# Editing a minibinder against a DUF302 protein

The surface this binder covers is a largely hydrophobic spread of strands, helices and loops, dotted with lysines. It belongs to a DUF302 domain-containing protein from Poseidonibacter lekithochrous. The binder, 87 residues long, meets it with two helices joined by a loop.

Target sequence: MKYSTKSKKSVQEVVDSIVRNSKKRDFGVMNICDVHNMLHSKGASFTGDCQVLDISNPHHVLNLLSTSMDMSMILPSKVFIHSENGETVISMIKAKQFYRKFTDKLDNVADEVEKEMIAIIDSSK

Starting binder: SEEKEKELKEKKEMKKQLEDLLKALKKMQEQVEDMILEVAKKGGDDKKSKKKFIKLMEIYIILDMLIILVINQLKIVEKKIEELENS

Folding the sequences together gives this model.
Amino acid sequence: MKYSTKSKKSVQEVVDSIVRNSKKRDFGVMNICDVHNMLHSKGASFTGDCQVLDISNPHHVLNLLSTSMDMSMILPSKVFIHSENGETVISMIKAKQFYRKFTDKLDNVADEVEKEMIAIIDSSK
Amino acid sequence: SEEKEKELKEKKEMKKQLEDLLKALKKMQEQVEDMILEVAKKGGDDKKSKKKFIKLMEIYIILDMLIILVINQLKIVEKKIEELENS
Repeated sequence: MKYSTKSKKSVQEVVDSIVRNSKKRDFGVMNICDVHNMLHSKGASFTGDCQVLDISNPHHVLNLLSTSMDMSMILPSKVFIHSENGETVISMIKAKQFYRKFTDKLDNVADEVEKEMIAIIDSSK
Repeated sequence: SEEKEKELKEKKEMKKQLEDLLKALKKMQEQVEDMILEVAKKGGDDKKSKKKFIKLMEIYIILDMLIILVINQLKIVEKKIEELENS
């Protein structure tokens, strides 16, 4: 269901590393949700470090489109980064199970994206 | 034709089901967001409150992925309906 690992780096250091290491593998960080800022804008006082990253590779998106694949199968990788007991936890919700609700024809693409994302996360921890 | 009319009816029924599902997912995501806000407003630094917050954030993320999938499916069904109505 998810991949999870820990880092001695701060949440922000991990995020910065993921951005750099994603670029090295032709992945783009399309969105960063700073959960503190989001909760503060809604009236909550939250002191934790917590960010959610949306990451995708445009080459994989183009490959899906060029094979007449269904546009509904395009999901960004979502990486959840938060502090816990002085450490940083990095987790990614695995997308393959969501794709399999509609088709098993994307297993190879989902496996490759997952493998690349784990490599990005592991090099950033 | 009868085949075209039958397919159009089926696609319109699918669209309605997807629209209802999307509304339900968005409502669930709003409820989860409200729960996150409550935990953040009331939560101290205790382990139980932090664990609940993390679990709710994971659920929020999963709902967001499902919403994206349903939106994309709606676009495909709507395009097919348009094609059938214009052919």

Every structure and every effect on binding here comes from computation, not experiment. Each candidate changes the template, meaning the best design so far, and is compared with it.

## F53R + I76V

Problem: Is F53R + I76V a gain or a loss for binding?

Solution: A large predicted loss. In the template's second helix, Phe53 rests against the target's Leu39, Phe46 and Cys50, while Ile76 meets the target's Asp70 and Ser72. The candidate cannot be placed reliably, so its contacts are unknown. A charged arginine plausibly suits that greasy patch poorly, though the valine may contribute.

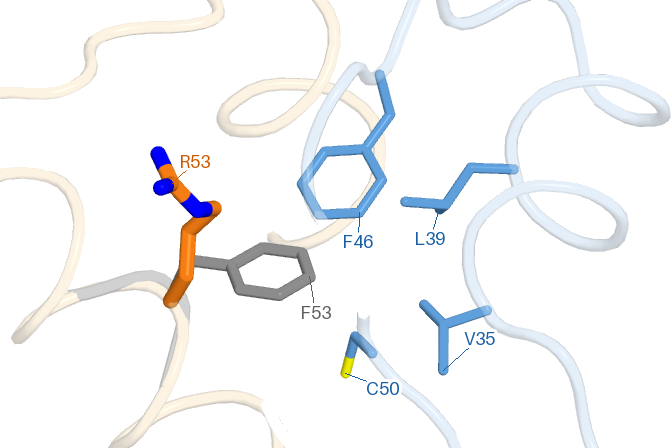
F53R laid onto the earlier pose near the target's Val35, Leu39, Phe46 and Cys50, with the old side chain gray, the new one orange and target residues blue. Here and below, any dashes link polar atoms that lie close in one sampled model; a bond that most other predictions lack is treated as absent in the text.

## M57L + E58D

Problem: Does M57L + E58D bind more tightly or more loosely than the template?

Solution: More loosely, by prediction. Midway along the binder's second helix, Met57 touches the target's Val35 and Phe80, and Glu58 forms a salt bridge with the target's Lys2. Both replacements keep the general chemistry but shorten the reach, which may matter here. No dependable pose emerges to check this.

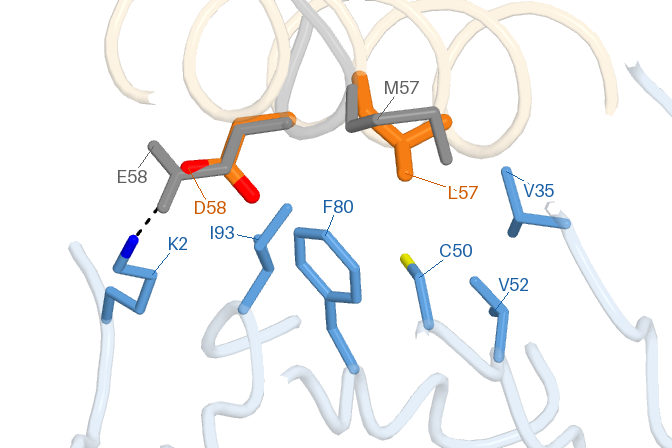
M57L + E58D with the target's Lys2, Val35, Val52 and Phe80.

## M57F + N72E

Problem: Does M57F + N72E make a better binder?

Solution: No, a worse one is predicted. A rigid ring replaces the binder's flexible Met57, and a charge replaces its Asn72, which hydrogen-bonds to the backbone of the target's Met71. Glutamate cannot donate that bond. The candidate's position is uncertain, and either change could be responsible.

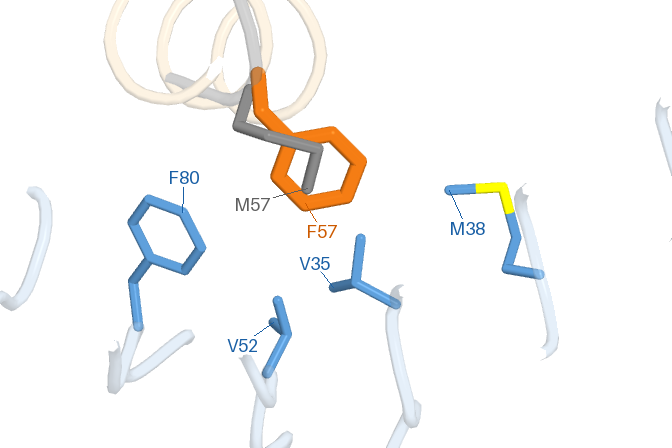
M57F beside the target's Val35, Met38, Val52 and Phe80.

## L37Y

Problem: Is L37Y a gain or a loss?

Solution: Seemingly neither; the prediction is a wash. Leu37, in the binder's first helix, touches the target's Leu39 and Lys42. Tyrosine gives up Leu39, reaches the target's Ala44 and hydrogen-bonds to the Lys42 backbone, while the binder's Lys41 loses Ala44. The trades appear to cancel, and leucine stays.

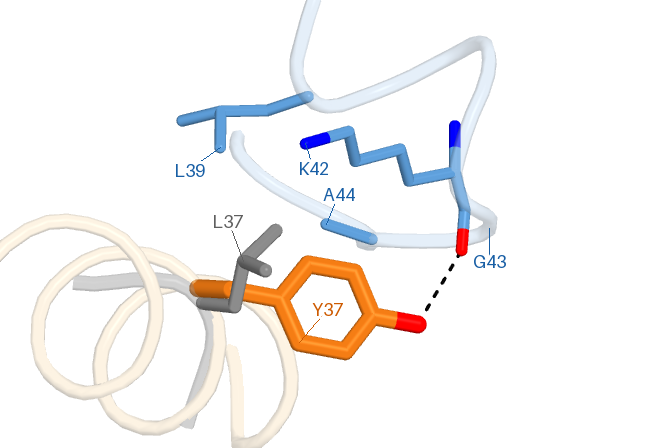
L37Y near the target's Leu39, Lys42 and Ala44.

## K41L + L69E

Problem: Does K41L + L69E tighten or loosen the template's hold?

Solution: It is expected to loosen it. The binder's Lys41 lies against the target's Ala44, and its Leu69 nestles among the target's Leu75, Phe98 and Phe102. Burying a charge among those oily side chains is the likelier problem, but the changes come together and yield no trustworthy pose.

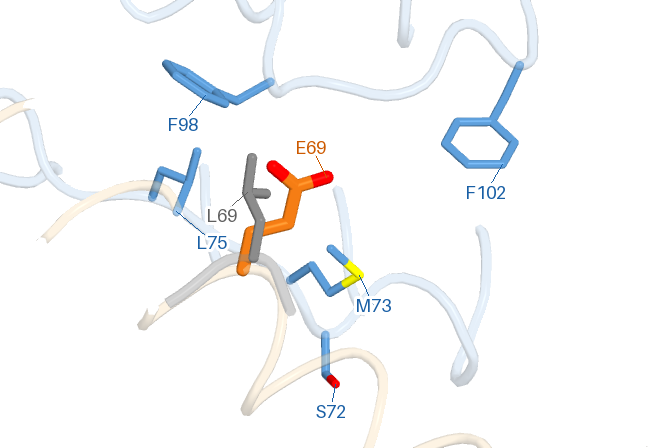
L69E with the target's Leu75, Phe98 and Phe102.

## K50Y + I68E

Problem: Does K50Y + I68E improve the binder?

Solution: Yes, it is predicted to. Lys50, early in the binder's second helix, has no lasting target contact. Tyrosine there meets the target's Phe46 and Ser83 and hydrogen-bonds to the Ser83 backbone. The binder's Glu68 keeps isoleucine's contact with the target's Leu75 but drops Pro76.

Elsewhere, the binder's Asp45 gains a hydrogen bond to the target's Thr47, while its Asn72 and Gln73 lose theirs. Tyrosine's mix of ring and hydroxyl is an appealing explanation, though neither change is tested alone. Both enter the template.

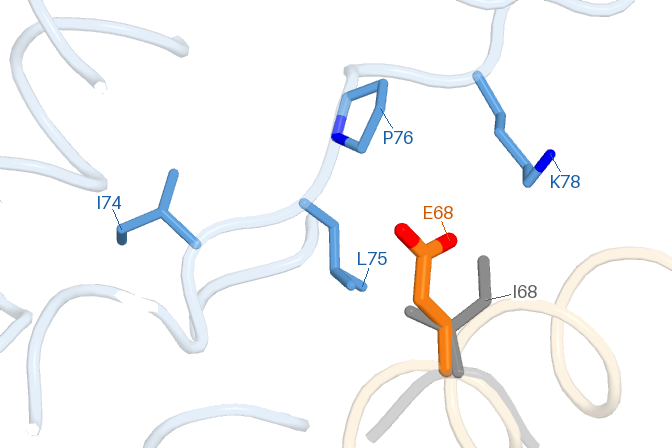
I68E near the target's Ile74, Leu75, Pro76 and Lys78.

## I62T + L69V

Problem: Does I62T + L69V count as a gain or a loss?

Solution: Neither, as modelled. In the binder's second helix, Thr62 keeps the target's Phe98 but loses Ile93, which the binder's Ile61 picks up. Val69 retains only Leu75 and Phe102 from leucine's target partners, and the binder's Leu18 now reaches Phe102 too. Neighbors may be compensating for the smaller side chains. The template stands.

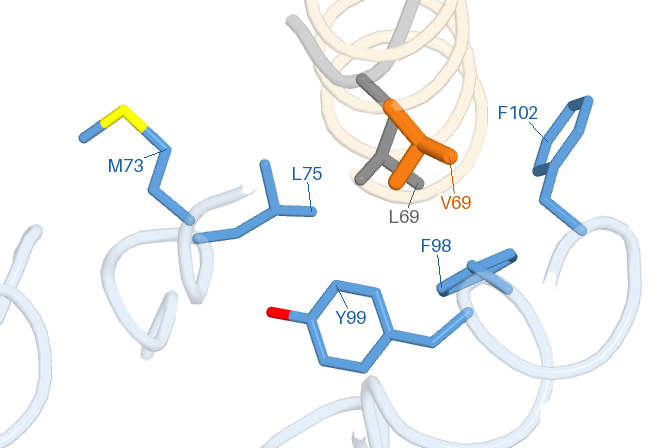
L69V among the target's Met73, Leu75, Phe98, Tyr99 and Phe102.

## L66Q

Problem: Does L66Q bind more tightly or more loosely?

Solution: More tightly than the template, in the prediction. The binder's residue 66 touches the target's Phe98 both before and after. Farther along the helix, the binder's Ile76 and Lys79 gain contact with the target's Met69. Glutamine may suit a partly exposed spot better than leucine, but the local contacts do not explain the gain. L66Q is carried forward.

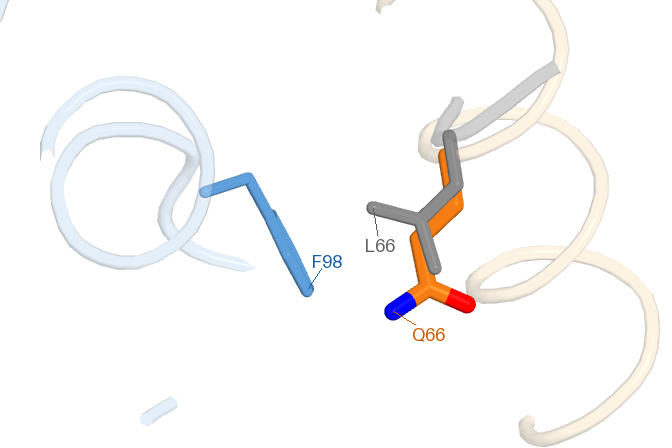
L66Q next to the target's Phe98.

## D45N

Problem: Does D45N make a better binder?

Solution: No, its predicted binding is about the same. Asp45, in the binder's loop, hydrogen-bonds to the target's Thr47. Asparagine keeps that bond, adds one to the Thr47 backbone and sits snugly against the residue, while the distant contacts with the target's Met69 disappear. The negative charge seems dispensable, but aspartate stays.

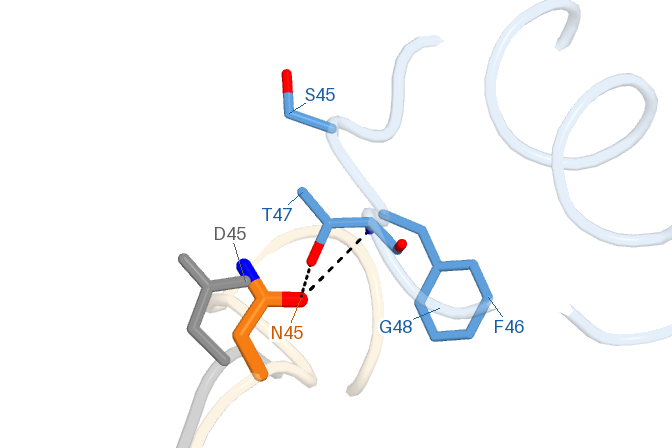
D45N by the target's Ser45, Phe46, Thr47 and Gly48.

## E33F + I62A

Problem: Is E33F + I62A a gain or a loss?

Solution: A predicted gain. Glu33, in the binder's first helix, only grazes the target's Lys42 in this template. Phenylalanine lies against the target's Met38, Leu39 and Lys42, a nonpolar surface that suits a ring. The binder's Ala62 largely withdraws from the target's Ile93 and Phe98.

Meanwhile the binder's Ile61 reaches the target's Ile93, Ile36 reaches Leu39, and Gln66 hydrogen-bonds to Lys101, though some contacts toward the end of the second helix fade. The credit cannot be divided, and both changes join the template.

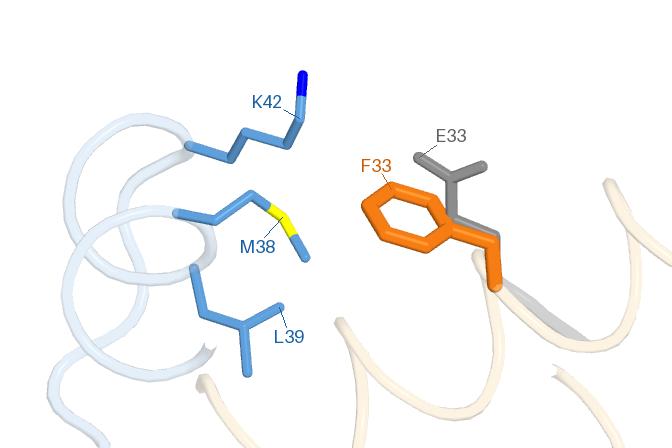
E33F with the target's Met38, Leu39 and Lys42.

## L18I + G43S

Problem: Does L18I + G43S bind more tightly or more loosely?

Solution: Predicted binding is looser. Isoleucine loses the contact that Leu18, in the binder's first helix, makes with the target's Phe102. The binder's Gly43 brushes the target's Ser45 and Phe46, whereas serine finds no stable partner, and the nearby Asp45 loses part of its grip on the target's Thr47. The loop may need glycine's flexibility, though either change could be at fault.

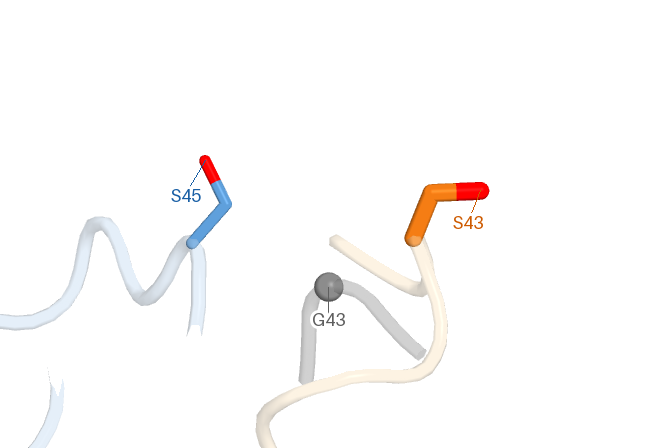
G43S near the target's Ser45.

## L21E + I76K

Problem: Does L21E + I76K improve on the template?

Solution: No, it is computed to be about level. The binder's residue 21 makes no regular target contact in either form. Its Lys76 trades isoleucine's nonpolar contacts with the target's Asp70 and Met73 for a salt bridge to Asp70. An exposed salt bridge competes with water, which may explain the even exchange. Neither change is kept.

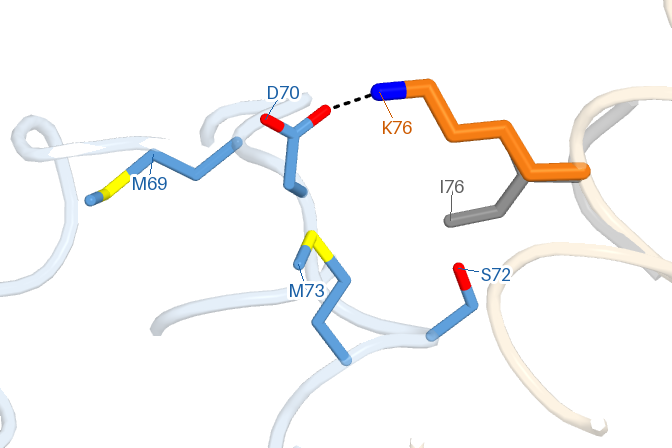
I76K near the target's Met69, Asp70, Ser72 and Met73.

## E58L

Problem: Is E58L a gain or a loss?

Solution: A large loss, according to the model. Leucine at binder position 58 still touches the target's Phe80 but cannot form the salt bridge with Lys2. The binder's Asp45 also loosens from the target's Thr47, and its Ile61 leaves Ile93. This lone change shows that the position matters, probably through the charge pair, consistent with the earlier setback involving the shorter aspartate.

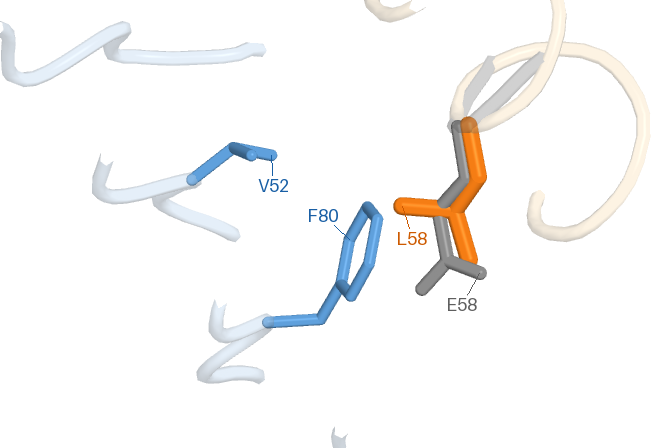
E58L, with the old binder laid onto the new pose, beside the target's Val52 and Phe80.

## A40V + L69F

Problem: Does A40V + L69F bind more tightly or more loosely?

Solution: More loosely, by prediction. The binder's Val40 adds the target's Ala44 to alanine's contact with Phe46. Its Phe69 keeps the target's Leu75, Tyr99 and Phe102 but loses Phe98. The binder's Ile36, Lys41 and Asp45 also shed contacts. Extra bulk at either site may push the partners out of register.

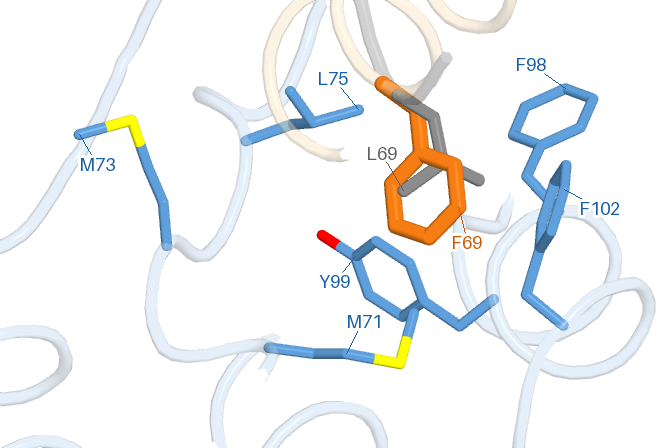
L69F among the target's Leu75, Phe98, Tyr99 and Phe102.

## Y50H + F53D

Problem: Does Y50H + F53D make a better binder?

Solution: No, a much worse one is predicted. The binder's His50 retains the target's Phe46 but loses Ser83, including the backbone hydrogen bond. Its Asp53 abandons the target's Leu39 and Cys50 and scarcely reaches Phe46. Together the changes strip aromatic cover from a hydrophobic patch and put a charge beside it, a likely cause of the drop.

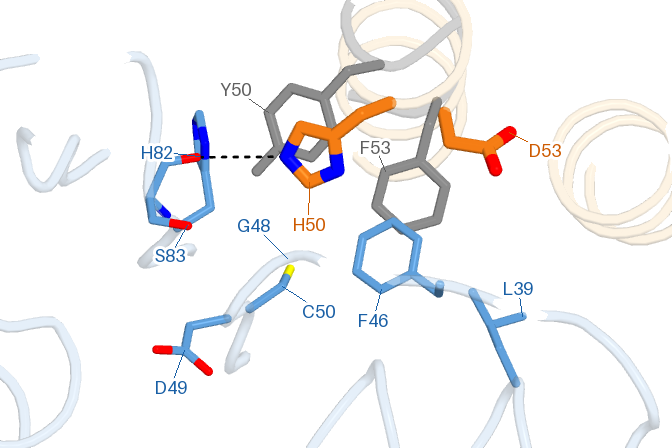
Y50H + F53D with the target's Leu39, Phe46, Cys50 and Ser83.

## F53Q + L69Y

Problem: Is F53Q + L69Y a gain or a loss?

Solution: A large predicted loss. Glutamine brings polarity to the binder position facing the target's Leu39, Phe46 and Cys50. Tyrosine brings bulk and a hydroxyl where the binder's Leu69 meets the target's aromatic cluster. No reliable pose is found. Every polar replacement of Phe53 fares very poorly, even this uncharged one, although each comes with a second change.

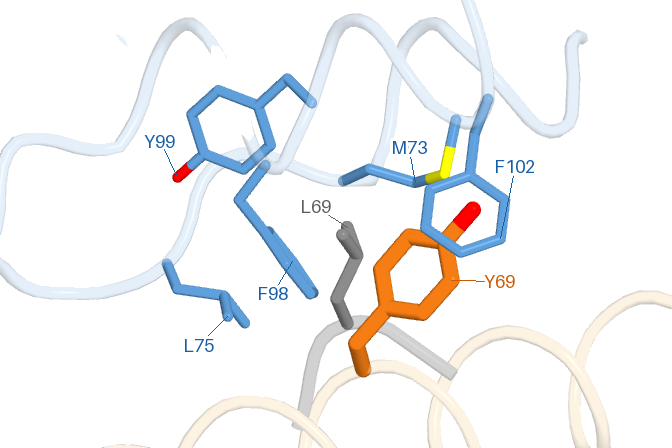
L69Y near the target's Leu75, Phe98, Tyr99 and Phe102.

## What this target wants

The best design carries E33F + K50Y + I62A + L66Q + I68E. It is predicted to bind far better than the start, with a confidently modelled interface.

Final binder: SEEKEKELKEKKEMKKQLEDLLKALKKMQEQVFDMILEVAKKGGDDKKSYKKFIKLMEIYIALDMQIELVINQLKIVEKKIEELENS

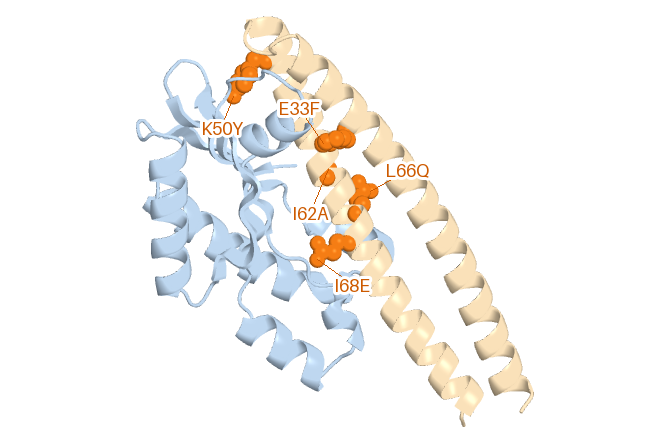
The whole final complex, with the target pale blue, the binder pale orange and side chains that differ from the start as orange spheres.

The predictions favor aromatic side chains at binder positions 33, 50 and 53, covering the target from Met38 and Leu39 to Phe46 and Ser83. They favor glutamate at binder position 58, opposite the target's Lys2, and glutamine over leucine at 66. These two preferences rest on single changes, while the others are inferred from pairs.

The binder's Ile54, Met57, Ile61 and Met65 form a hydrophobic stripe across the target's strands, with Asp64 pairing with the target's Lys78. Binder position 69 appears to want a modest aliphatic side chain against the target's Leu75 and Phe102. Positions 37, 45, 62 and 76 seem more forgiving.

The predictions argue against polar residues at binder position 53, losing the glutamate at 58, and charges or rings at 69. More tentatively, they favor leaving the binder's Leu18, Ala40, Gly43 and Met57 as they are.